The target is a thioredoxin family protein from Gemmatimonadota.

Target sequence: MHLAFFHAPWCEVCHEKAPVAEAIAHDAGMELERWDIEEPKGKAEYERLRMKQVPTLALIAGERVPFRLIGAMITPENVQHMLAMHGPGASGA

Starting binder sequence: GESMKTFKIRVEDGTLILEDNDGTTYTYSLEELGIPPDVTMDEEFVLEEDEVEEFTEEELAALEELGKKNPIVAVILAAILIIKPILKALRQ

The predicted pose of the binder on its target:
Amino acid sequence: MHLAFFHAPWCEVCHEKAPVAEAIAHDAGMELERWDIEEPKGKAEYERLRMKQVPTLALIAGERVPFRLIGAMITPENVQHMLAMHGPGASGA
Amino acid sequence: GESMKTFKIRVEDGTLILEDNDGTTYTYSLEELGIPPDVTMDEEFVLEEDEVEEFTEEELAALEELGKKNPIVAVILAAILIIKPILKALRQ
């Protein structure tokens, strides 16, 4: 399992939300993949996972996406909550 | 090619408002949807029809859980669940 953050250079909200994604991934000890959808590899990943907008923060579990948060849904509280329920440490003390 | 069908989502005075790109407006009481009527959204949220269709059952279940604690997520989820049958009816 790892987090993936989809973004683009023209996306102002992406710049605002990137620090949220980075801080939460760091604090959780999780890998964060950063995908620029204007780059060939990022565009391929965006299309492979059927992502439809930026910013998108998703939990990736192989071929599954247990959750995705889009736009204004990306907040520290929401990301922490979703990782607590669906992340690798989801044994939930 | 024809434009993709899109829906603008906003909240005003305890009311969920969906406006499609043809100008058709759908309105719903937040209270009747089980959403706190004092929720506010500062900006419009836009969903395209293919985006609404791409949310999987697993993803919708995750949003449903989150929506119990976040009224804005509850609004967006309600919009997705309302738009799905609208799109289905339009294809018939």
């Amino acid at each position: 399992m790892h987090l993936a953050f989809f973004h683009a250079p023209w996306c102002e909200v992406c710049h605002e939300k990137a620090p949220v994604a980075e801080a939460i991934a760091h604090d959780a000890g999780m890998e964060l993949e950063r995908w620029d959808i204007e780059e060939p590899k990022g565009k391929a990943e965006y299309e492979r996972l059927r992502m439809k907008q930026v910013p998108t923060l998703a939990l990736i579990a192989g071929e599954r996406v247990p959750f995705r948060l889009i736009g204004a849904m990306i907040t520290p509280e929401n990301v922490q909550h979703m990782l607590a329920m669906h992340g690798p440490g989801a044994s939930g003390a | 090619g024809e434009s993709m069908k899109t829906f603008k989502i906003r909240v005003e005075d305890g009311t969920l408002i969906l406006e499609d790109n043809d100008g058709t407006t759908y309105t719903y009481s937040l209270e009747e949807l089980g959403i706190p009527p004092d929720v506010t959204m500062d900006e419009e949220f836009v969903l395209e029809e293919d985006e609404v269709e791409e949310f999987t059952e697993e993803e919708l279940a995750a949003l449903e859980e989150l929506g119990k604690k976040n009224p804005i997520v509850a609004v967006i989820l309600a919009a997705i669940l309302i738009i799905k049958p609208i799109l289905k009816a339009l294809r018939q």

All structures and binding outcomes described here are predicted by computation, and none has been measured in an experiment.

## Mutant 1: position 50

The binder edit p.Asp50Trp is predicted to weaken binding greatly. In the baseline, so far the starting design, Asp50 sits in the first helix and forms a salt bridge with the target's Lys52. Tryptophan removes the negative charge and adds a bulky ring, and either change could be responsible. The mutant cannot be placed reliably on the target, and the edit is dropped.

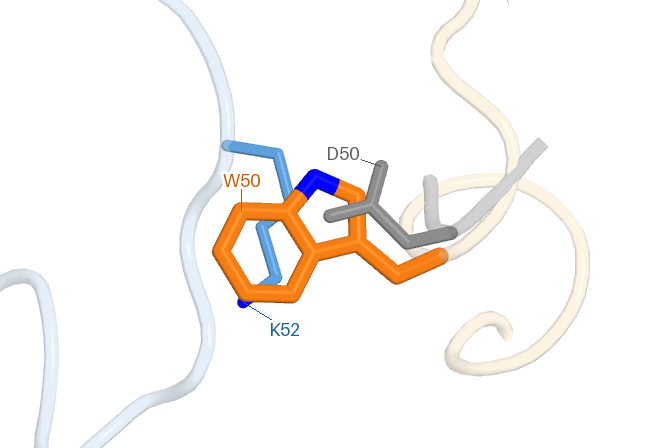
The edit p.Asp50Trp beside target Lys52, with the old side chain in gray, the new one in orange and target residues in blue. Throughout, dashed lines are the polar contacts of just the one model drawn; the description keeps to bonds found in a majority of the models.

## Mutant 2: positions 50 and 76

Together, p.Asp50Gln and p.Ile76Tyr have a strongly negative predicted effect. Glutamine is polar but cannot form the salt bridge with target Lys52. In the binder's third helix, Ile76 rests against target Met73, where tyrosine may be too large. No dependable complex emerges to separate these explanations, and neither edit is kept.

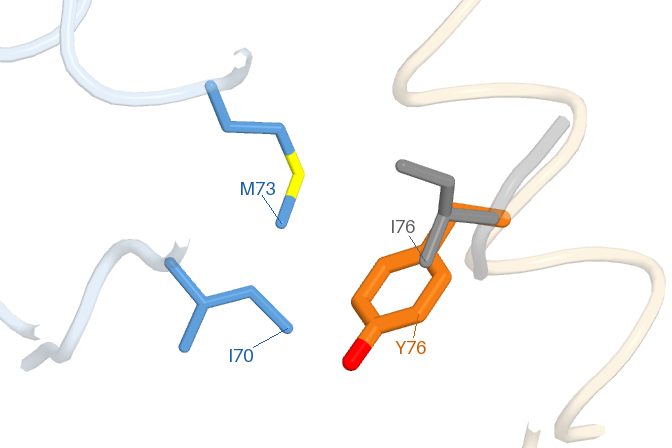
The edit p.Ile76Tyr with target Ile70 and Met73.

## Mutant 3: positions 58 and 62

With p.Glu58Ala and p.Ala62Glu, the binder is far less likely to bind, by the model. Both positions lie in its second helix. Glu58 pairs with target Arg64 and lies against Pro66, while Ala62 only grazes target Pro66, Phe67, Met82 and His86. The edits remove a salt bridge and put a charge near largely nonpolar groups. Either could explain the uncertain binding geometry, and the baseline stands.

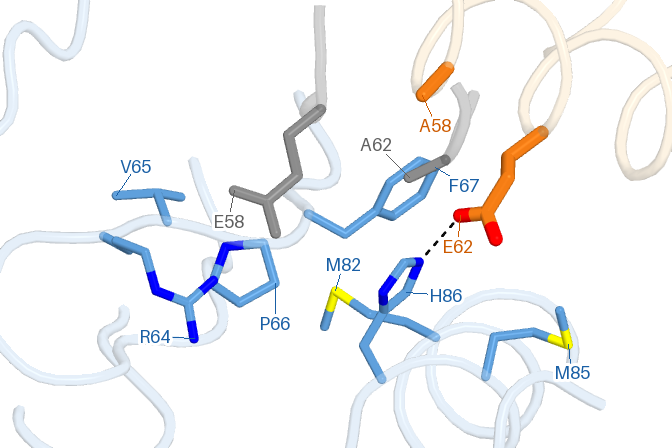
The edits p.Glu58Ala and p.Ala62Glu with target residues including Arg64, Pro66, Phe67, Met82 and His86.

## Mutant 4: position 58

On its own, p.Glu58Lys is expected to reduce affinity sharply. Lysine puts a positive charge where the baseline offers a negative one to target Arg64, probably turning attraction into repulsion. The model finds no trustworthy arrangement of the two proteins, and the binder retains Glu58.

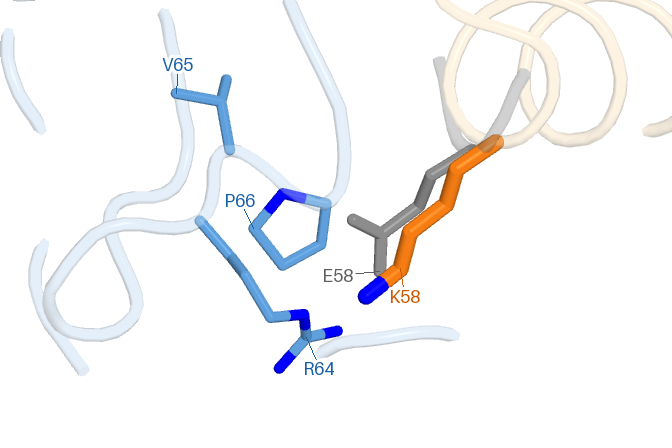
The edit p.Glu58Lys near target Arg64, Val65 and Pro66, with the mutant laid onto the baseline's pose.

## Mutant 5: positions 51 and 63

The pair p.Glu51Asp and p.Leu63His is predicted to be highly deleterious. Glu51, in the binder's first helix, touches target Lys52 and hydrogen bonds to Gln53, which the shorter aspartate may not reach. Leu63, in the second helix, makes a hydrophobic contact with target Met73 that a polar histidine may suit less well. The mutant's placement is unresolved, so the loss cannot be assigned to either edit, and both are discarded.

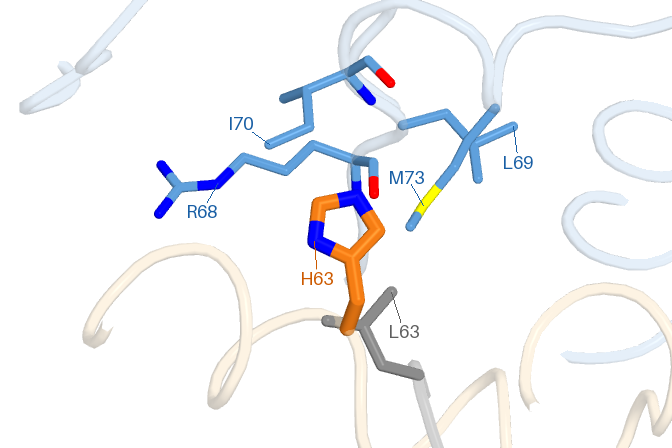
The edit p.Leu63His with target Arg68, Leu69, Ile70 and Met73.

## Mutant 6: position 55

The predicted effect of p.Phe55Glu is strongly negative. Phe55 occupies the loop between the binder's first two helices and lies against target Arg68. Although glutamate could in principle pair with arginine, no credible complex forms. The position seems to need the broad face of an aromatic ring more than a complementary charge, and the baseline is unchanged.

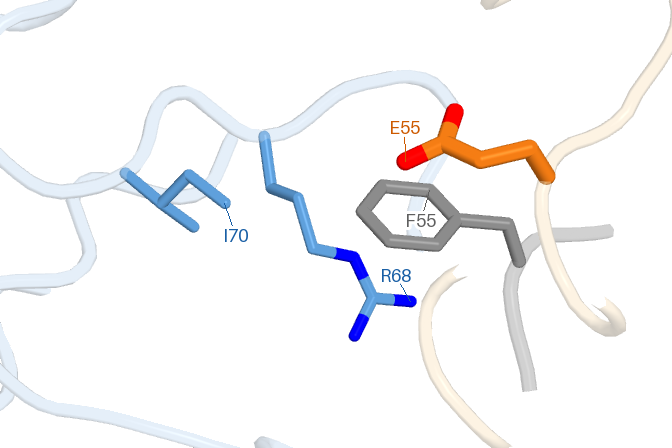
The edit p.Phe55Glu with target Arg68 and Ile70.

## Mutant 7: position 69

The edit p.Lys69Ile is predicted to strengthen binding. Both the old and new side chains, in the binder's second helix, rest on target His81, and an uncharged, branched one may fit the histidine ring better than a flexible lysine. Contacts also appear elsewhere: binder Glu54 gains a backbone hydrogen bond with target Arg68, Glu59 settles against the same arginine, and Ala62 closes on target His86. This mutant becomes the baseline.

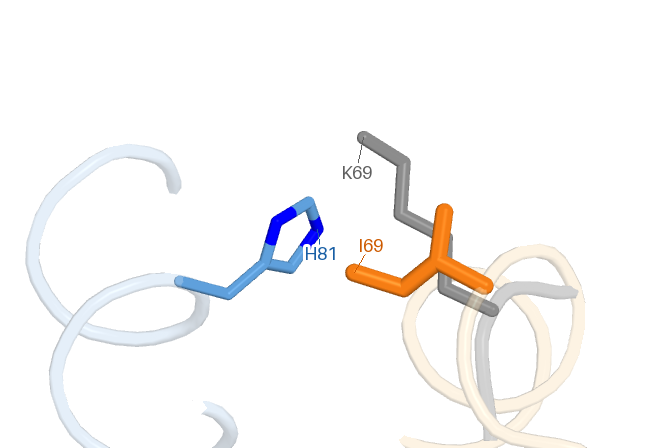
The edit p.Lys69Ile beside target His81.

## Mutant 8: positions 55 and 76

Combining p.Phe55Tyr with p.Ile76Val is expected to enhance affinity. Tyr55 preserves the aromatic contact with target Arg68, though not the one Phe55 makes with Ile70 in the baseline. The smaller Val76 still meets target Met73. Binder Glu54 loses its contact with target Lys52 and its backbone hydrogen bond with Arg68, and Glu59 lies less closely against Arg68 while keeping its salt bridge. These contacts do not explain the gain, and neither edit can be credited alone. Both enter the baseline.

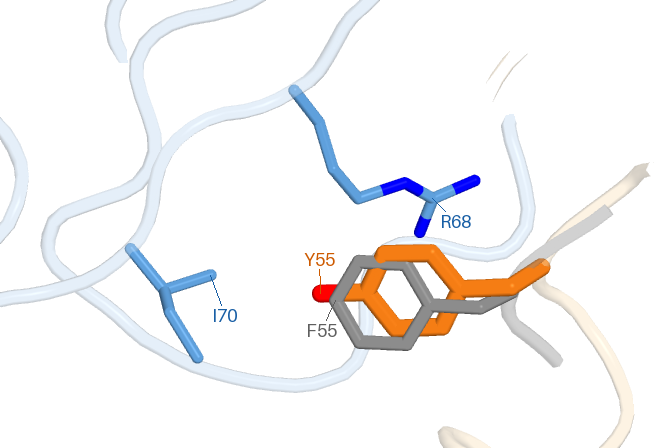
The edit p.Phe55Tyr with target Arg68 and Ile70.

## Mutant 9: position 59

By the model, p.Glu59Ile makes the binder much less likely to bind. Glu59, in the second helix, touches target Val65 and forms a salt bridge with Arg68. Isoleucine might suit the valine but offers no charge to the arginine, which is a plausible reason that the mutant has no well-defined position on the target. Glutamate stays.

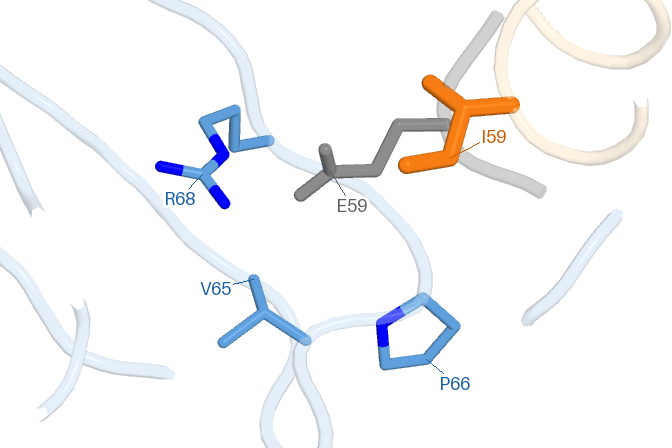
The edit p.Glu59Ile with target Val65, Pro66 and Arg68.

## Mutant 10: position 73

A large loss of affinity is predicted for p.Val73Gln. The binder's Val73 sits in the third helix and, like Val76, contacts the target's Met73. Glutamine is longer and more polar, and probably fits poorly where a compact hydrophobic group meets the methionine. The modelled complex is unreliable, and the edit is set aside.

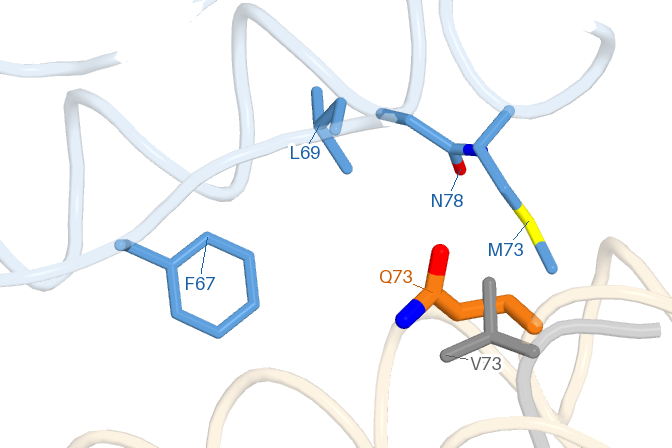
The edit p.Val73Gln with target Phe67, Leu69, Met73 and Asn78.

## Mutant 11: positions 54 and 69

The edits p.Glu54Trp and p.Ile69Asn are together predicted to weaken binding severely. Tryptophan cannot reproduce the salt bridge between Glu54, in the binder's first helix, and target Arg50. Asparagine, meanwhile, replaces the hydrophobic surface that Ile69 presents to target His81. With no convincing complex to inspect, the contribution of each remains unknown, and neither is retained.

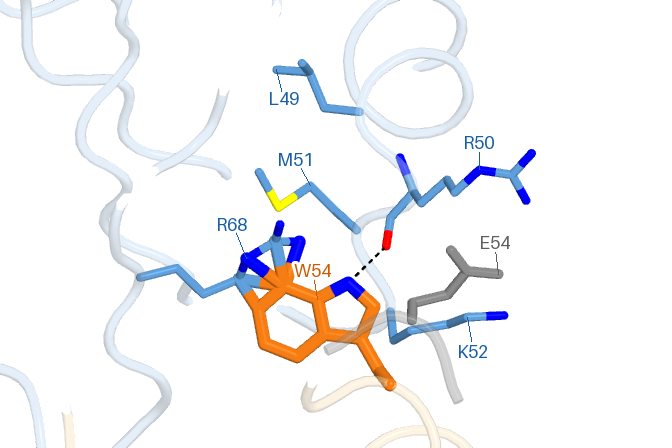
The edit p.Glu54Trp with target residues including Arg50, Lys52 and Arg68.

## Mutant 12: position 54

The edit p.Glu54Asp is predicted to be beneficial. Like glutamate, Asp54 lies against target Arg50 and forms a salt bridge with it, so the contacts alone do not account for the improvement. One possibility is that the shorter side chain gives up less freedom of movement in making the same pairing. Asp54 joins Tyr55, Ile69 and Val76 in the baseline.

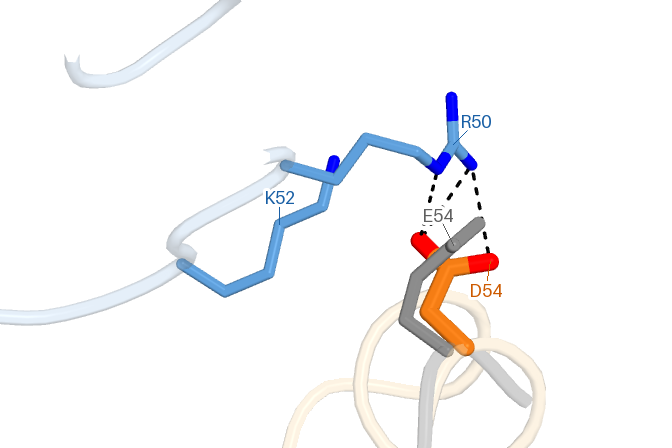
The edit p.Glu54Asp with target Arg50 and Lys52.

## Mutant 13: positions 59 and 62

For p.Glu59Arg with p.Ala62Tyr, the predicted effect is strongly negative. Arginine at binder position 59 replaces the salt bridge to target Arg68 with a likely repulsion. Ala62 already touches target His86, so a tyrosine ring may not have room there. The model cannot settle on a bound arrangement, either edit could be the cause, and the baseline holds.

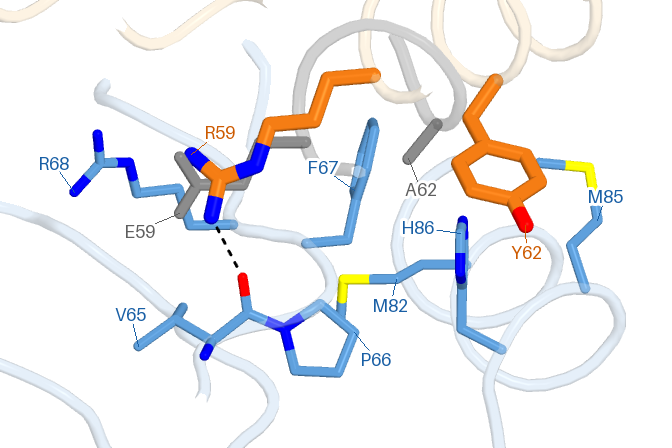
The edits p.Glu59Arg and p.Ala62Tyr with target residues including Val65, Arg68, Met82 and His86.

## Mutant 14: positions 51 and 59

Introducing p.Glu51Ala and p.Glu59Asp is expected to reduce affinity substantially. Ala51 still touches target Lys52 and Gln53 but lacks the hydrogen bond to Gln53. Asp59 keeps the salt bridge with target Arg68 and adds one with Lys52, while leaving Val65.

The surrounding interface also shifts. Binder Asp50 loses its pairing with target Lys52, and Tyr55 parts from Arg68. New contacts from binder Phe45 to target Gly71 and from binder Glu48 to target Gln53, the latter including a backbone hydrogen bond, apparently do not compensate. Neither edit is tested alone, and neither is carried forward.

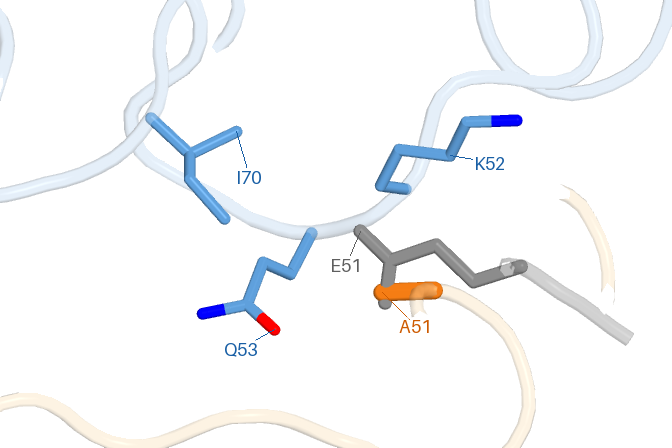
The edit p.Glu51Ala with target Lys52, Gln53 and Ile70.

## Mutant 15: positions 62 and 70

A binder carrying p.Ala62Tyr and p.Asn70His is, by the model, far less likely to bind. Tyrosine again puts bulk where Ala62 meets target His86. Asn70, in the loop after the binder's second helix, hydrogen bonds to target Asn78, and histidine may not reproduce that geometry. The complex is too uncertain to distinguish these effects, and both edits are dropped.

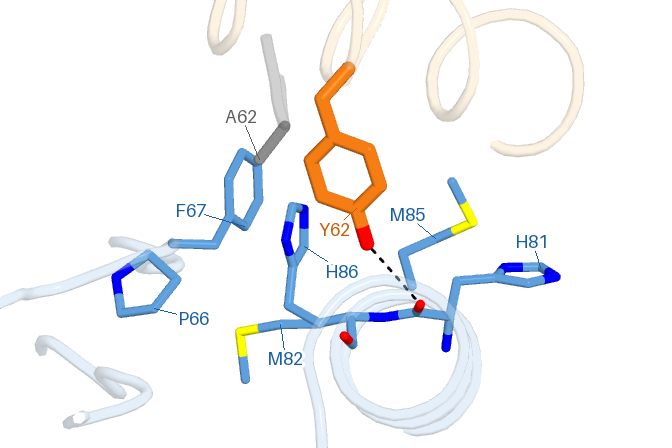
The edit p.Ala62Tyr with target residues including Pro66, Phe67, Met82 and His86.

## Mutant 16: position 73

The edit p.Val73Phe is predicted to be strongly deleterious. The ring leaves target Met73 and reaches Phe67, Leu69 and Asn78 instead. Binder Leu63 and Leu66 also meet target Phe67, and binder Glu43 meets Ala72. However, Phe45, in the binder's fourth strand, loses target Ile70 and Ala72, and Glu59 loses Val65. As with glutamine, a side chain larger than valine seems to disturb the fit, here despite new hydrophobic contacts. Val73 remains.

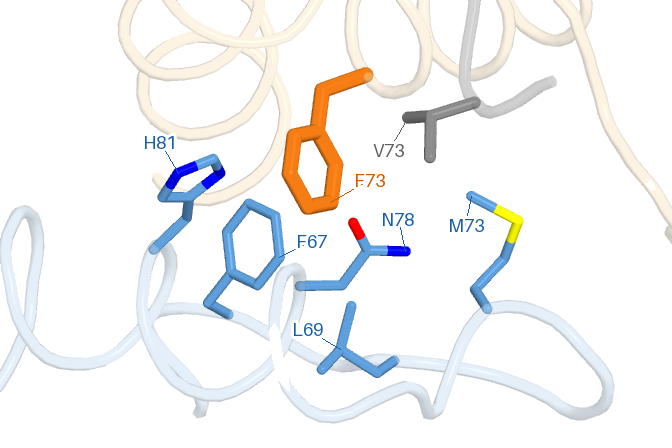
The edit p.Val73Phe with target Phe67, Leu69, Met73, Asn78 and His81.

## The resulting design and what the predictions favor

The best design is mutant 12, which carries p.Glu54Asp, p.Phe55Tyr, p.Lys69Ile and p.Ile76Val. It has a confidently modelled interface and is predicted to bind far better than the starting design.

Final binder sequence: GESMKTFKIRVEDGTLILEDNDGTTYTYSLEELGIPPDVTMDEEFVLEEDEVEDYTEEELAALEELGKINPIVAVVLAAILIIKPILKALRQ

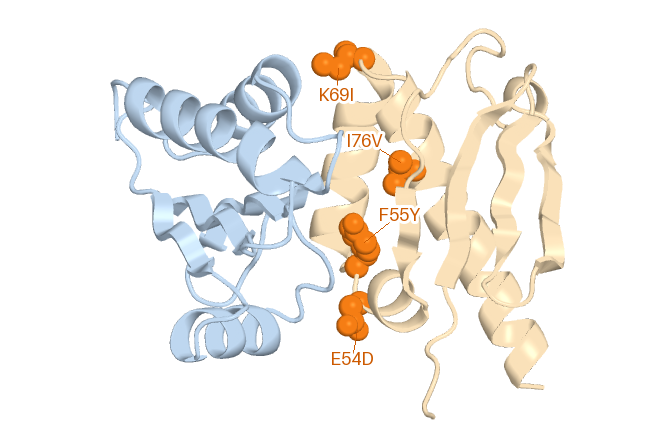
The final complex, with the target in pale blue, the binder in pale orange and side chains that differ from the start as orange spheres.

The predictions favor acidic binder residues facing the target's basic ones: Asp50 with Lys52, Asp54 with Arg50, Glu58 with Arg64 and Glu59 with Arg68. Every mutant that removes or reverses one of these charges fares much worse, although some also carry another edit. Length appears to matter too, since aspartate is preferred to glutamate at position 54.

Around these salt bridges, the predictions favor an aromatic residue at binder position 55 against target Arg68, isoleucine at 69 against His81, and compact hydrophobic residues at 73 and 76 against Met73. The final model also holds binder Phe45 on target Ile70, Ala72 and Met73, and binder Leu66 on target Asn78, His81 and Met82, though neither position is varied. Hydrogen bonds link binder Glu51 to target Gln53, Glu65 to His86 and Asn70 to Asn78, with a backbone bond between binder Val46 and target Gln53.

The changes to avoid, by the model, are loss of the acidic partners, glutamate in place of the ring at 55, and a larger side chain at 73. Enlarging Ala62 also looks unfavorable, although that evidence comes only from paired edits.